# Reading a Designed Interface, One Replacement at a Time

The surface covered by this binder is a shallow, mostly greasy patch: a short helix and the loops around it, rich in methionine and glycine, with an exposed tryptophan at one side and a few acidic residues near the edge. It belongs to a DUF411 domain-containing protein from Hyphomicrobiales. The binder is a 64-residue minibinder. Everything told here, structures and outcomes alike, was computed by modelling the complex and judging its interface; nothing was measured.

Target sequence: MKNVQNYLHAALKAKRLTAAAVFMAGSLVITQASADPESTVTVYKTPWCGCCHLWAEAVEQAGYNVTVKDMEDLSGIKKQAGVPAELEGCHTAVMKTGGHTYVLEGHVPLEAMARLADEQPDIRGVAVAGMPMGSLGMGDDPSASYDVDVLPETPSGAPAVFMHMGEGN

Starting binder sequence: QDRAAAPLAMMRQTADYVRRNPQNRDLLEKFRPITADYFEKTGLLDEEARERLEEFDRLIEENA

Modelled complex:
Amino acid sequence: MKNVQNYLHAALKAKRLTAAAVFMAGSLVITQASADPESTVTVYKTPWCGCCHLWAEAVEQAGYNVTVKDMEDLSGIKKQAGVPAELEGCHTAVMKTGGHTYVLEGHVPLEAMARLADEQPDIRGVAVAGMPMGSLGMGDDPSASYDVDVLPETPSGAPAVFMHMGEGN
Amino acid sequence: QDRAAAPLAMMRQTADYVRRNPQNRDLLEKFRPITADYFEKTGLLDEEARERLEEFDRLIEENA
Repeated sequence: MKNVQNYLHAALKAKRLTAAAVFMAGSLVITQASADPESTVTVYKTPWCGCCHLWAEAVEQAGYNVTVKDMEDLSGIKKQAGVPAELEGCHTAVMKTGGHTYVLEGHVPLEAMARLADEQPDIRGVAVAGMPMGSLGMGDDPSASYDVDVLPETPSGAPAVFMHMGEGN
Repeated sequence: QDRAAAPLAMMRQTADYVRRNPQNRDLLEKFRPITADYFEKTGLLDEEARERLEEFDRLIEENA
């Protein structure tokens, strides 16, 4: 065990020196386009939800550190997360990124997650209401068009659009 | 038997979804083992649950 830790220390130091010496500018540009590997996503879903499972898999494949927690009743989690009834999706997730915590309600696209990580806005989170055809985990639909809404800090606010997916990009 | 009501309702909604959008029958191929495993592990695999799984199987084959 000690030999493995010493090997990892040496490999990390050598890699940093090489990257700094040769590809400093190129490496900095490339890393900003990638998902943050230290970001974590906890997914609360029912055990029978196939589309929730596919959503969680896609998020993990994109490089997030995903934990899945199966529950047969999500109403308590949705209330604690501040998800209003009109914005409910089939699962509720919590992303921790860059010291911020965001609620991800429903089939939130990877593009919205990346924007949250990059911009770190002062909002509770985002939601995709229902299960739109062609949203992440809901199959393919080239004509898919749906909003990603801001989750308001107070439930009395009018819905605000965080971003739009599909036509007009 | 209210515990099975929510998963059975989701199965009906999923079947209706794929009927309207048959290009996405691959969703049923991925969903079927998840839903079947739930019913098997919980002991809730009754006649209605079997009929809903058979409906998934027909839609997978009909829209292939």

On the target, W48, C49, G50, C51, H53 and L54 formed the central strip, with E72 to one side and the loops G130–G134 and G137–D141 to the other. The starting binder met them with an N-terminal loop and two helices. Its R3 formed a salt bridge with target E72, and its Y38 hydrogen-bonded to the same residue. Binder P7, M10 and I34 lay against W48, F31 filled the space over G50, C51 and L54, and Y17 and N24 used their side chains to hydrogen-bond to the backbone of M138 and D140.

## Step 1: K30->F

This single replacement, on the binder's second helix, gave a poorer predicted binder. K30 had rested on target L54; F30 touched both H53 and L54. More contact did not bring a better result, perhaps because the lysine's positive charge was lost. The starting design remained the running best.

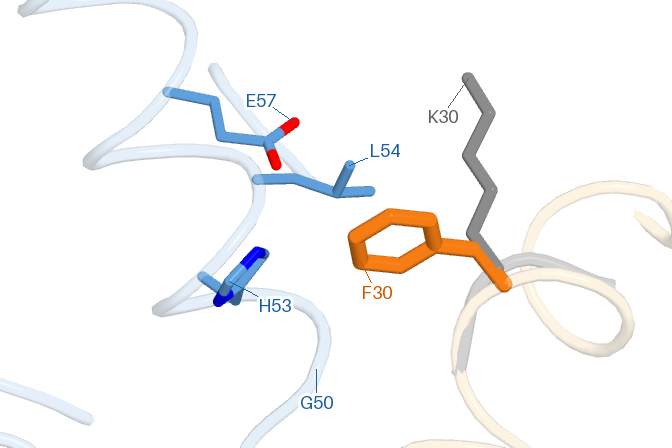
Close-up of K30->F near target residues G50, H53, L54 and E57, with the old side chain in gray, the new one in orange and the target in blue. Only one of the repeated predictions is pictured each time, with dashes for its possible hydrogen bonds; some don't hold up in repeat predictions, and the text doesn't count them.

## Step 2: R3->S and Y38->M

One replacement fell in the N-terminal loop and the other on the second helix. Together they were strongly disfavored by the calculation. R3 had paired with E72, while Y38 had covered P47 and W48 and hydrogen-bonded to E72. The model did not settle on a reliable placement for the variant, so its new contacts cannot be read. Both replacements removed a polar partner for E72, a likely cost, but the pair cannot be separated. Neither was kept.

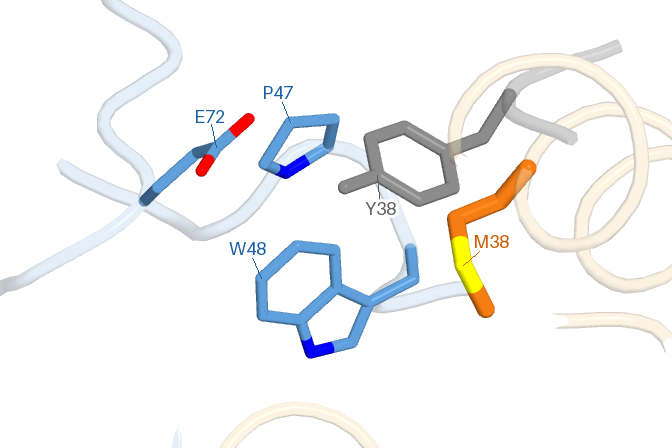
Close-up of Y38->M near target residues P47, W48 and E72.

## Step 3: R3->M and L27->R

Again the N-terminal loop changed along with the second helix, and the predicted effect was strongly negative. R3 had held its salt bridge to E72, and L27 had sat against M138 and G139. No trustworthy placement emerged for the new side chains. Swapping the charge at one site for a greasy chain, and the reverse at the other, probably mismatched both, though their shares are unknown. The running best was unchanged.

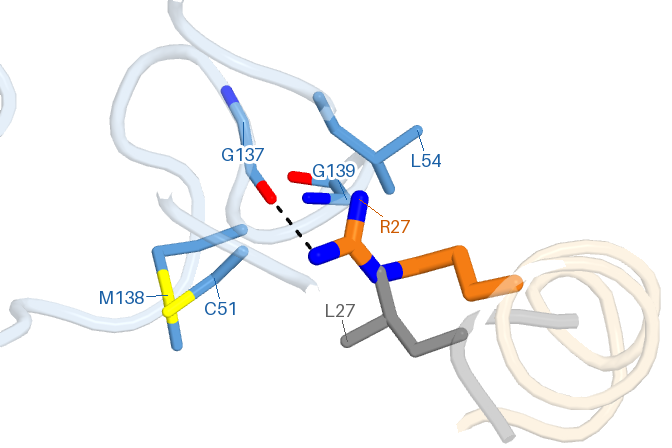
Close-up of L27->R near target residues C51, L54, G137, M138 and G139.

## Step 4: R3->W

Here position 3 changed alone, and the result was a far poorer predicted binder. The arginine's salt bridge with E72 had no counterpart in the variant, whose pose was too uncertain to describe. Tryptophan is large and aromatic but carries no charge, so the likeliest loss is the attraction to the acidic E72. R3 stayed.

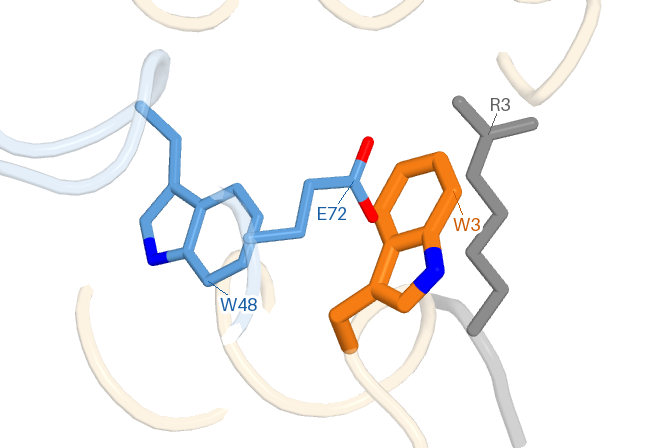
Close-up of R3->W, with the variant laid onto the earlier design's pose, near target residues W48 and E72.

## Step 5: N24->T and L27->Y

With these two replacements, one in the loop between the helices and one at the start of the second helix, the design was expected to bind less well. N24 had touched G139, and its side chain had hydrogen-bonded to the backbone of D140; T24 kept no lasting contact with the target. Y27, by contrast, reached C51, L54, G137 and M138, where L27 had met M138 and G139. Meanwhile, binder F31 lost its contact with L54. The shorter threonine may simply have failed to replace the asparagine, but the tyrosine could equally be to blame. Both were dropped.

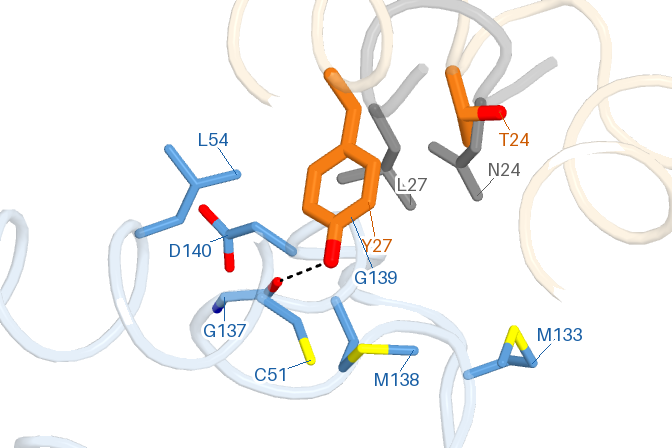
Close-up of L27->Y and N24->T near target residues C51, L54, M133, G137, M138, G139 and D140.

## Step 6: R3->Q and F31->W

This pair joined the N-terminal loop to the middle of the second helix, and the calculation disfavored it by a wide margin. Q3 kept only a faint contact with E72, and the salt bridge was gone. W31 still covered G50, C51 and L54 and added M138. Glutamine is polar but uncharged, which could explain part of the loss; whether the bulkier tryptophan also hurt cannot be told from this pair. The running best was still the starting design.

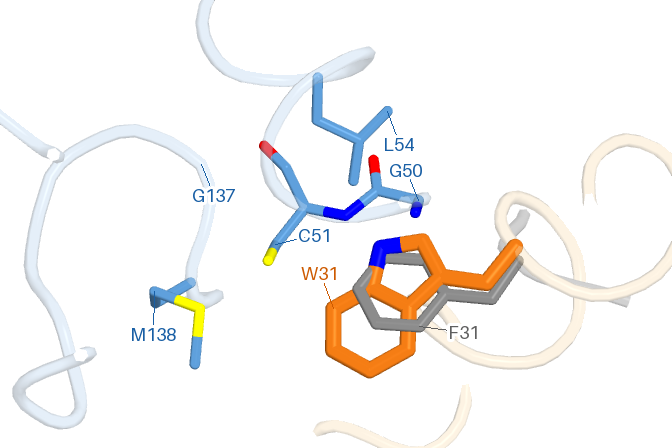
Close-up of F31->W near target residues G50, C51, L54, G137 and M138.

## Step 7: T35->F

On the second helix, this replacement made a better predicted binder. T35 had only grazed target W48, whereas F35 lay firmly against it. Two contacts elsewhere disappeared, Y17 with M138 and N21 with M133, yet the balance was favorable. A plausible reason is that an aromatic ring suits the broad, aromatic face of tryptophan better than a small polar side chain does. F35 was carried forward into a new running best.

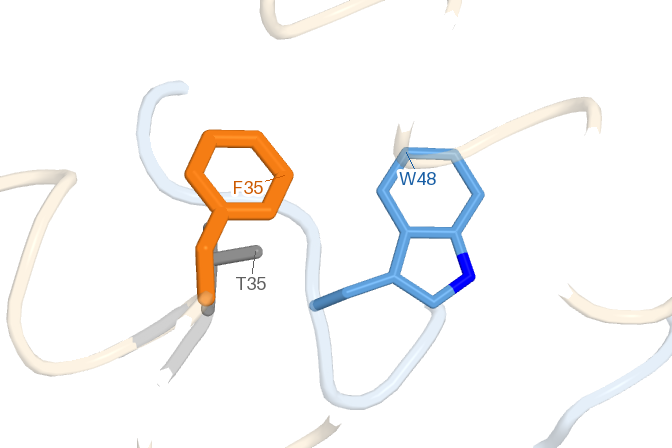
Close-up of T35->F near target residue W48.

## Step 8: K30->F

The replacement from the first step was tried again, now beside F35, and was expected to hurt binding badly. F30 gained contact with G50 and H53 while keeping L54. In exchange, N24 lost its hydrogen bond to the backbone of D140, L27 its contact with G139, and I34 its contact with H53. As before, the loss of lysine's charge may matter, and here the neighboring contacts suffered too. K30 was retained.

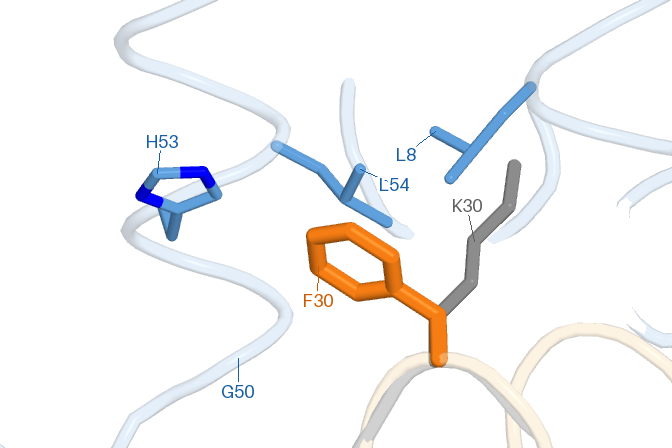
Close-up of K30->F, with the old binder laid onto the new pose, near target residues L8, G50, H53 and L54.

## Step 9: A6->E and T14->F

One replacement sat just before the first helix and the other within it. The pair was favored by the calculation. E6 still touched W48, as A6 had. T14 had made no lasting contact with the target, while F14 lay on C51 and M138; M10 lost its contact with C49. The large, greasy phenylalanine plausibly suits this sulfur-rich patch, but the pair does not prove which replacement helped. Both were carried forward with F35.

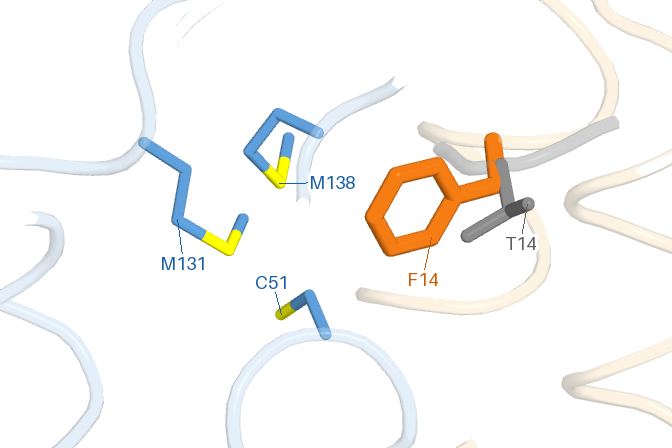
Close-up of T14->F near target residues C51, M131 and M138.

## Step 10: E6->N

Changing position 6 once more, this time alone, had a positive predicted effect. The direct contact with W48 shrank to almost nothing, so the gain did not come from there. Instead, binder Q1 settled against M131 and M133 and formed a backbone-to-backbone hydrogen bond with M131. R3 gave up its salt bridge with E72, and M10 its contact with M131. Removing glutamate's negative charge may have let the N-terminal loop rest more favorably. N6 joined F14 and F35 in the running best, where R3 now paired with target E88.

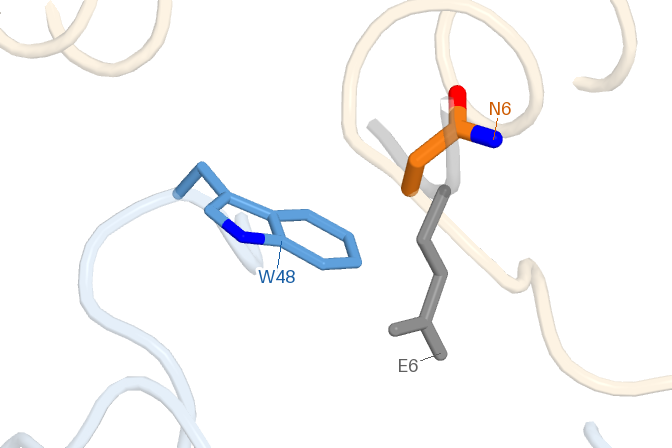
Close-up of E6->N near target residue W48.

## Step 11: A5->L

This replacement, in the N-terminal loop, produced a poorer predicted binder. A5 had made only a marginal contact with W48, and L5 made no lasting one. The larger change was next door: Q1 lost its hydrogen bond to M131 and its packing against M131 and M133, while M10 regained M131. Leucine's greater bulk may have shifted the loop. A5 was kept.

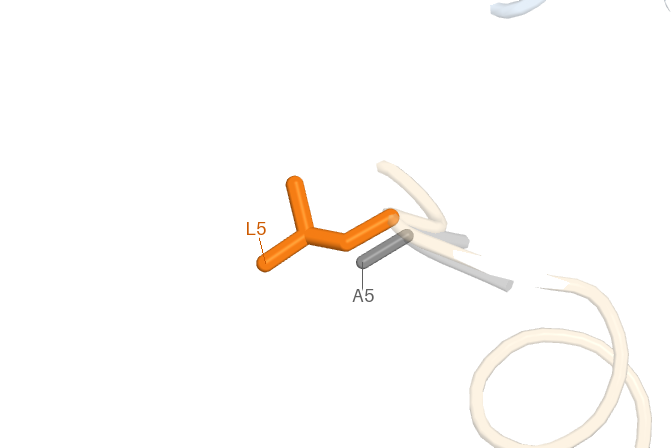
Close-up of A5->L, where no target residue is close enough to be drawn.

## Step 12: D2->N

At the second residue of the same loop, this replacement was disfavored by the calculation. D2 had lightly touched G130 and M131; N2 had no lasting contact, and Q1 no longer reached M133. The two side chains are nearly the same size, so the missing negative charge is the natural suspect, although the listed contacts show no partner for it. The running best kept D2.

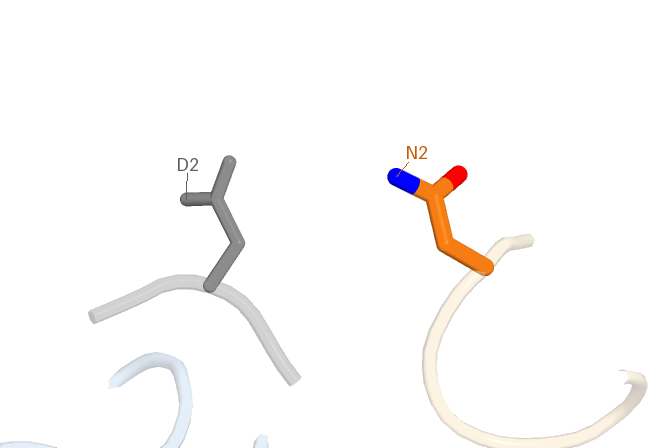
Close-up of D2->N, with the old binder laid onto the new pose, where no target residue is close enough to be drawn.

## Step 13: F31->Y

Position 31, on the second helix, now changed by itself, and the predicted effect was strongly negative. F31 had covered G50, C51 and L54. The variant's placement was too uncertain for its contacts to be described. Tyrosine differs from phenylalanine by one hydroxyl, so a polar group may be unwelcome in this greasy spot. F31 remained.

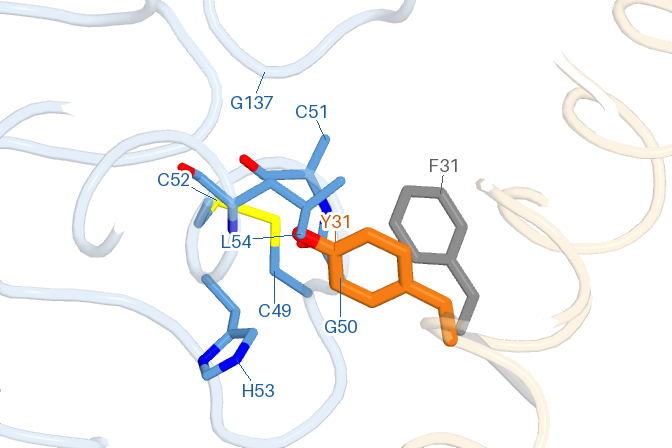
Close-up of F31->Y, with the variant laid onto the earlier design's pose, near target residues C49, G50, C51, C52, H53, L54 and G137.

## Step 14: A5->V

Returning to position 5, this replacement left predicted binding essentially unchanged. V5, like A5, only skimmed W48, and no other contact was reported lost. Valine is smaller than leucine, which may be why the loop tolerated it. With nothing gained, A5 stayed in the running best.

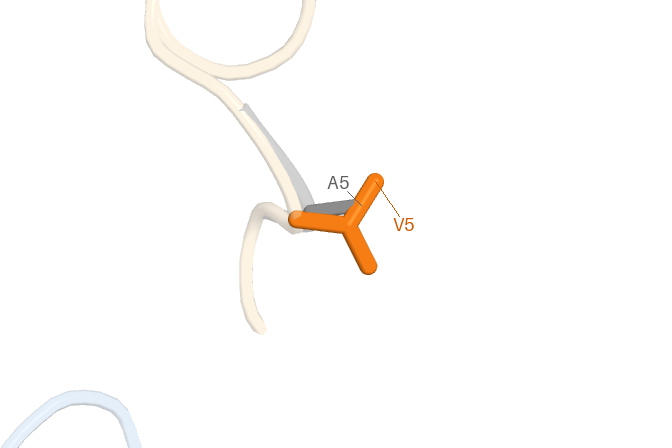
Close-up of A5->V, where no target residue is close enough to be drawn.

## Step 15: Q13->K

On the first helix, this replacement was expected to hurt binding considerably. Both Q13 and K13 lay against M131, so the direct contact survived. What vanished was Q1's hold on M131 and M133, including its backbone hydrogen bond. A positive charge may sit less comfortably than a neutral side chain beside methionine. Q13 was kept.

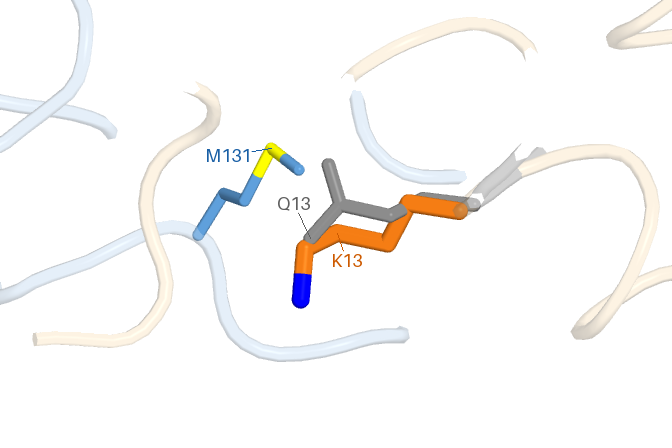
Close-up of Q13->K near target residue M131.

## Step 16: A5->P

The third variant at position 5 was a much poorer predicted binder. P5 touched W48 as slightly as A5 had, but Q1 again lost its hydrogen bond and packing at M131 and its contact with M133. Proline restricts the backbone, which may have kept the loop from its favored shape. The alanine was retained.

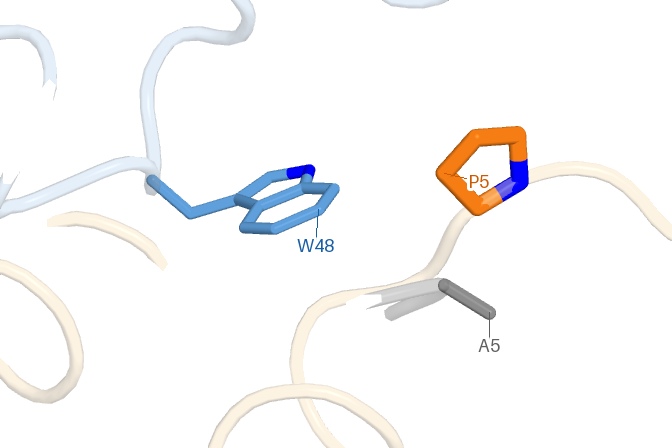
Close-up of A5->P near target residue W48.

## Step 17: I34->T

This replacement, on the second helix, was heavily disfavored by the calculation. I34 had rested on W48 and H53; T34 kept W48, lost H53 and picked up G50. Q1 also lost its contacts with M131 and M133. Threonine is smaller and more polar than isoleucine, so it probably offers less greasy surface to W48. I34 stayed.

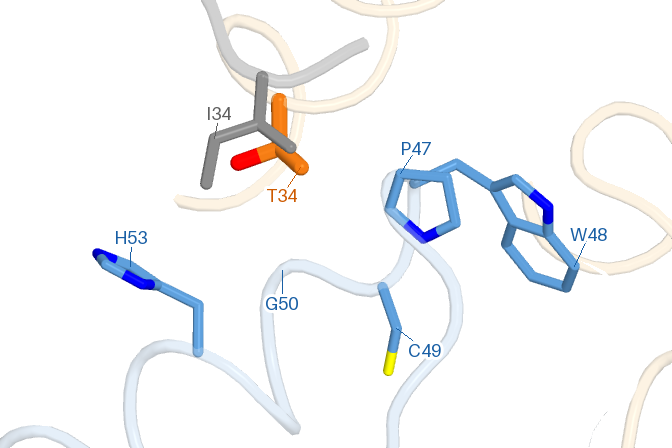
Close-up of I34->T near target residues P47, W48, C49, G50 and H53.

## The final design

The overall best was the design reached at step 10, carrying A6->N, T14->F and T35->F relative to the start. It is predicted to be a far better binder than the starting design, and its modelled interface is confident.

Final binder sequence: QDRAANPLAMMRQFADYVRRNPQNRDLLEKFRPIFADYFEKTGLLDEEARERLEEFDRLIEENA

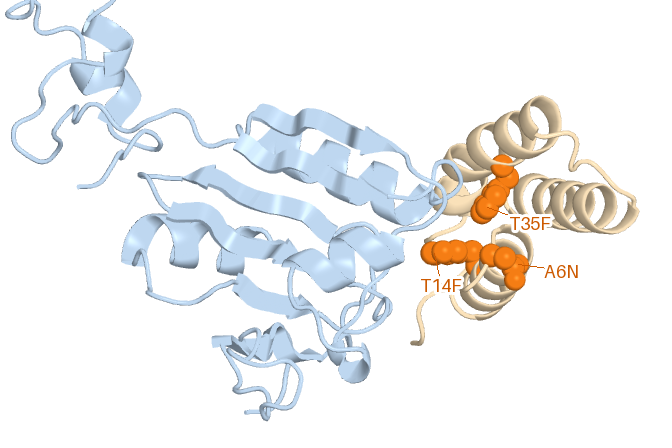
The whole final complex, with the target in pale blue, the binder in pale orange and the side chains that differ from the start as orange spheres.

## What this target wants from a binder

The predictions favor a broad greasy surface over W48. F35 was the clearest single gain there, and I34 should stay greasy, since threonine was much poorer. Position 31 favors phenylalanine over G50, C51 and L54: tyrosine alone was strongly disfavored, while tryptophan was tested only alongside a change at R3. Phenylalanine at position 14 looks suited to C51 and the nearby methionines, though it arrived with a second replacement.

Charge matters at the edges. Every replacement of R3 accompanied a large predicted loss, and tryptophan showed this on its own; the arginine found an acidic partner in E72 at first and in E88 at the end. K30 is best left as lysine, since phenylalanine failed there twice despite touching more of the target. Y38, which hydrogen-bonds to E72, and N24, which holds the backbone of D140, are worth keeping, but they were changed only in pairs, so that advice is tentative.

The N-terminal loop calls for restraint. The predictions favor asparagine over glutamate at position 6, aspartate at position 2, and a small residue at position 5, where valine was neutral but leucine and proline hurt. A positive charge at position 13 is best avoided. Several losing replacements here also cost Q1 its place on M131 and M133, so a change in this loop should be judged by what its neighbors do as well as by its own contacts.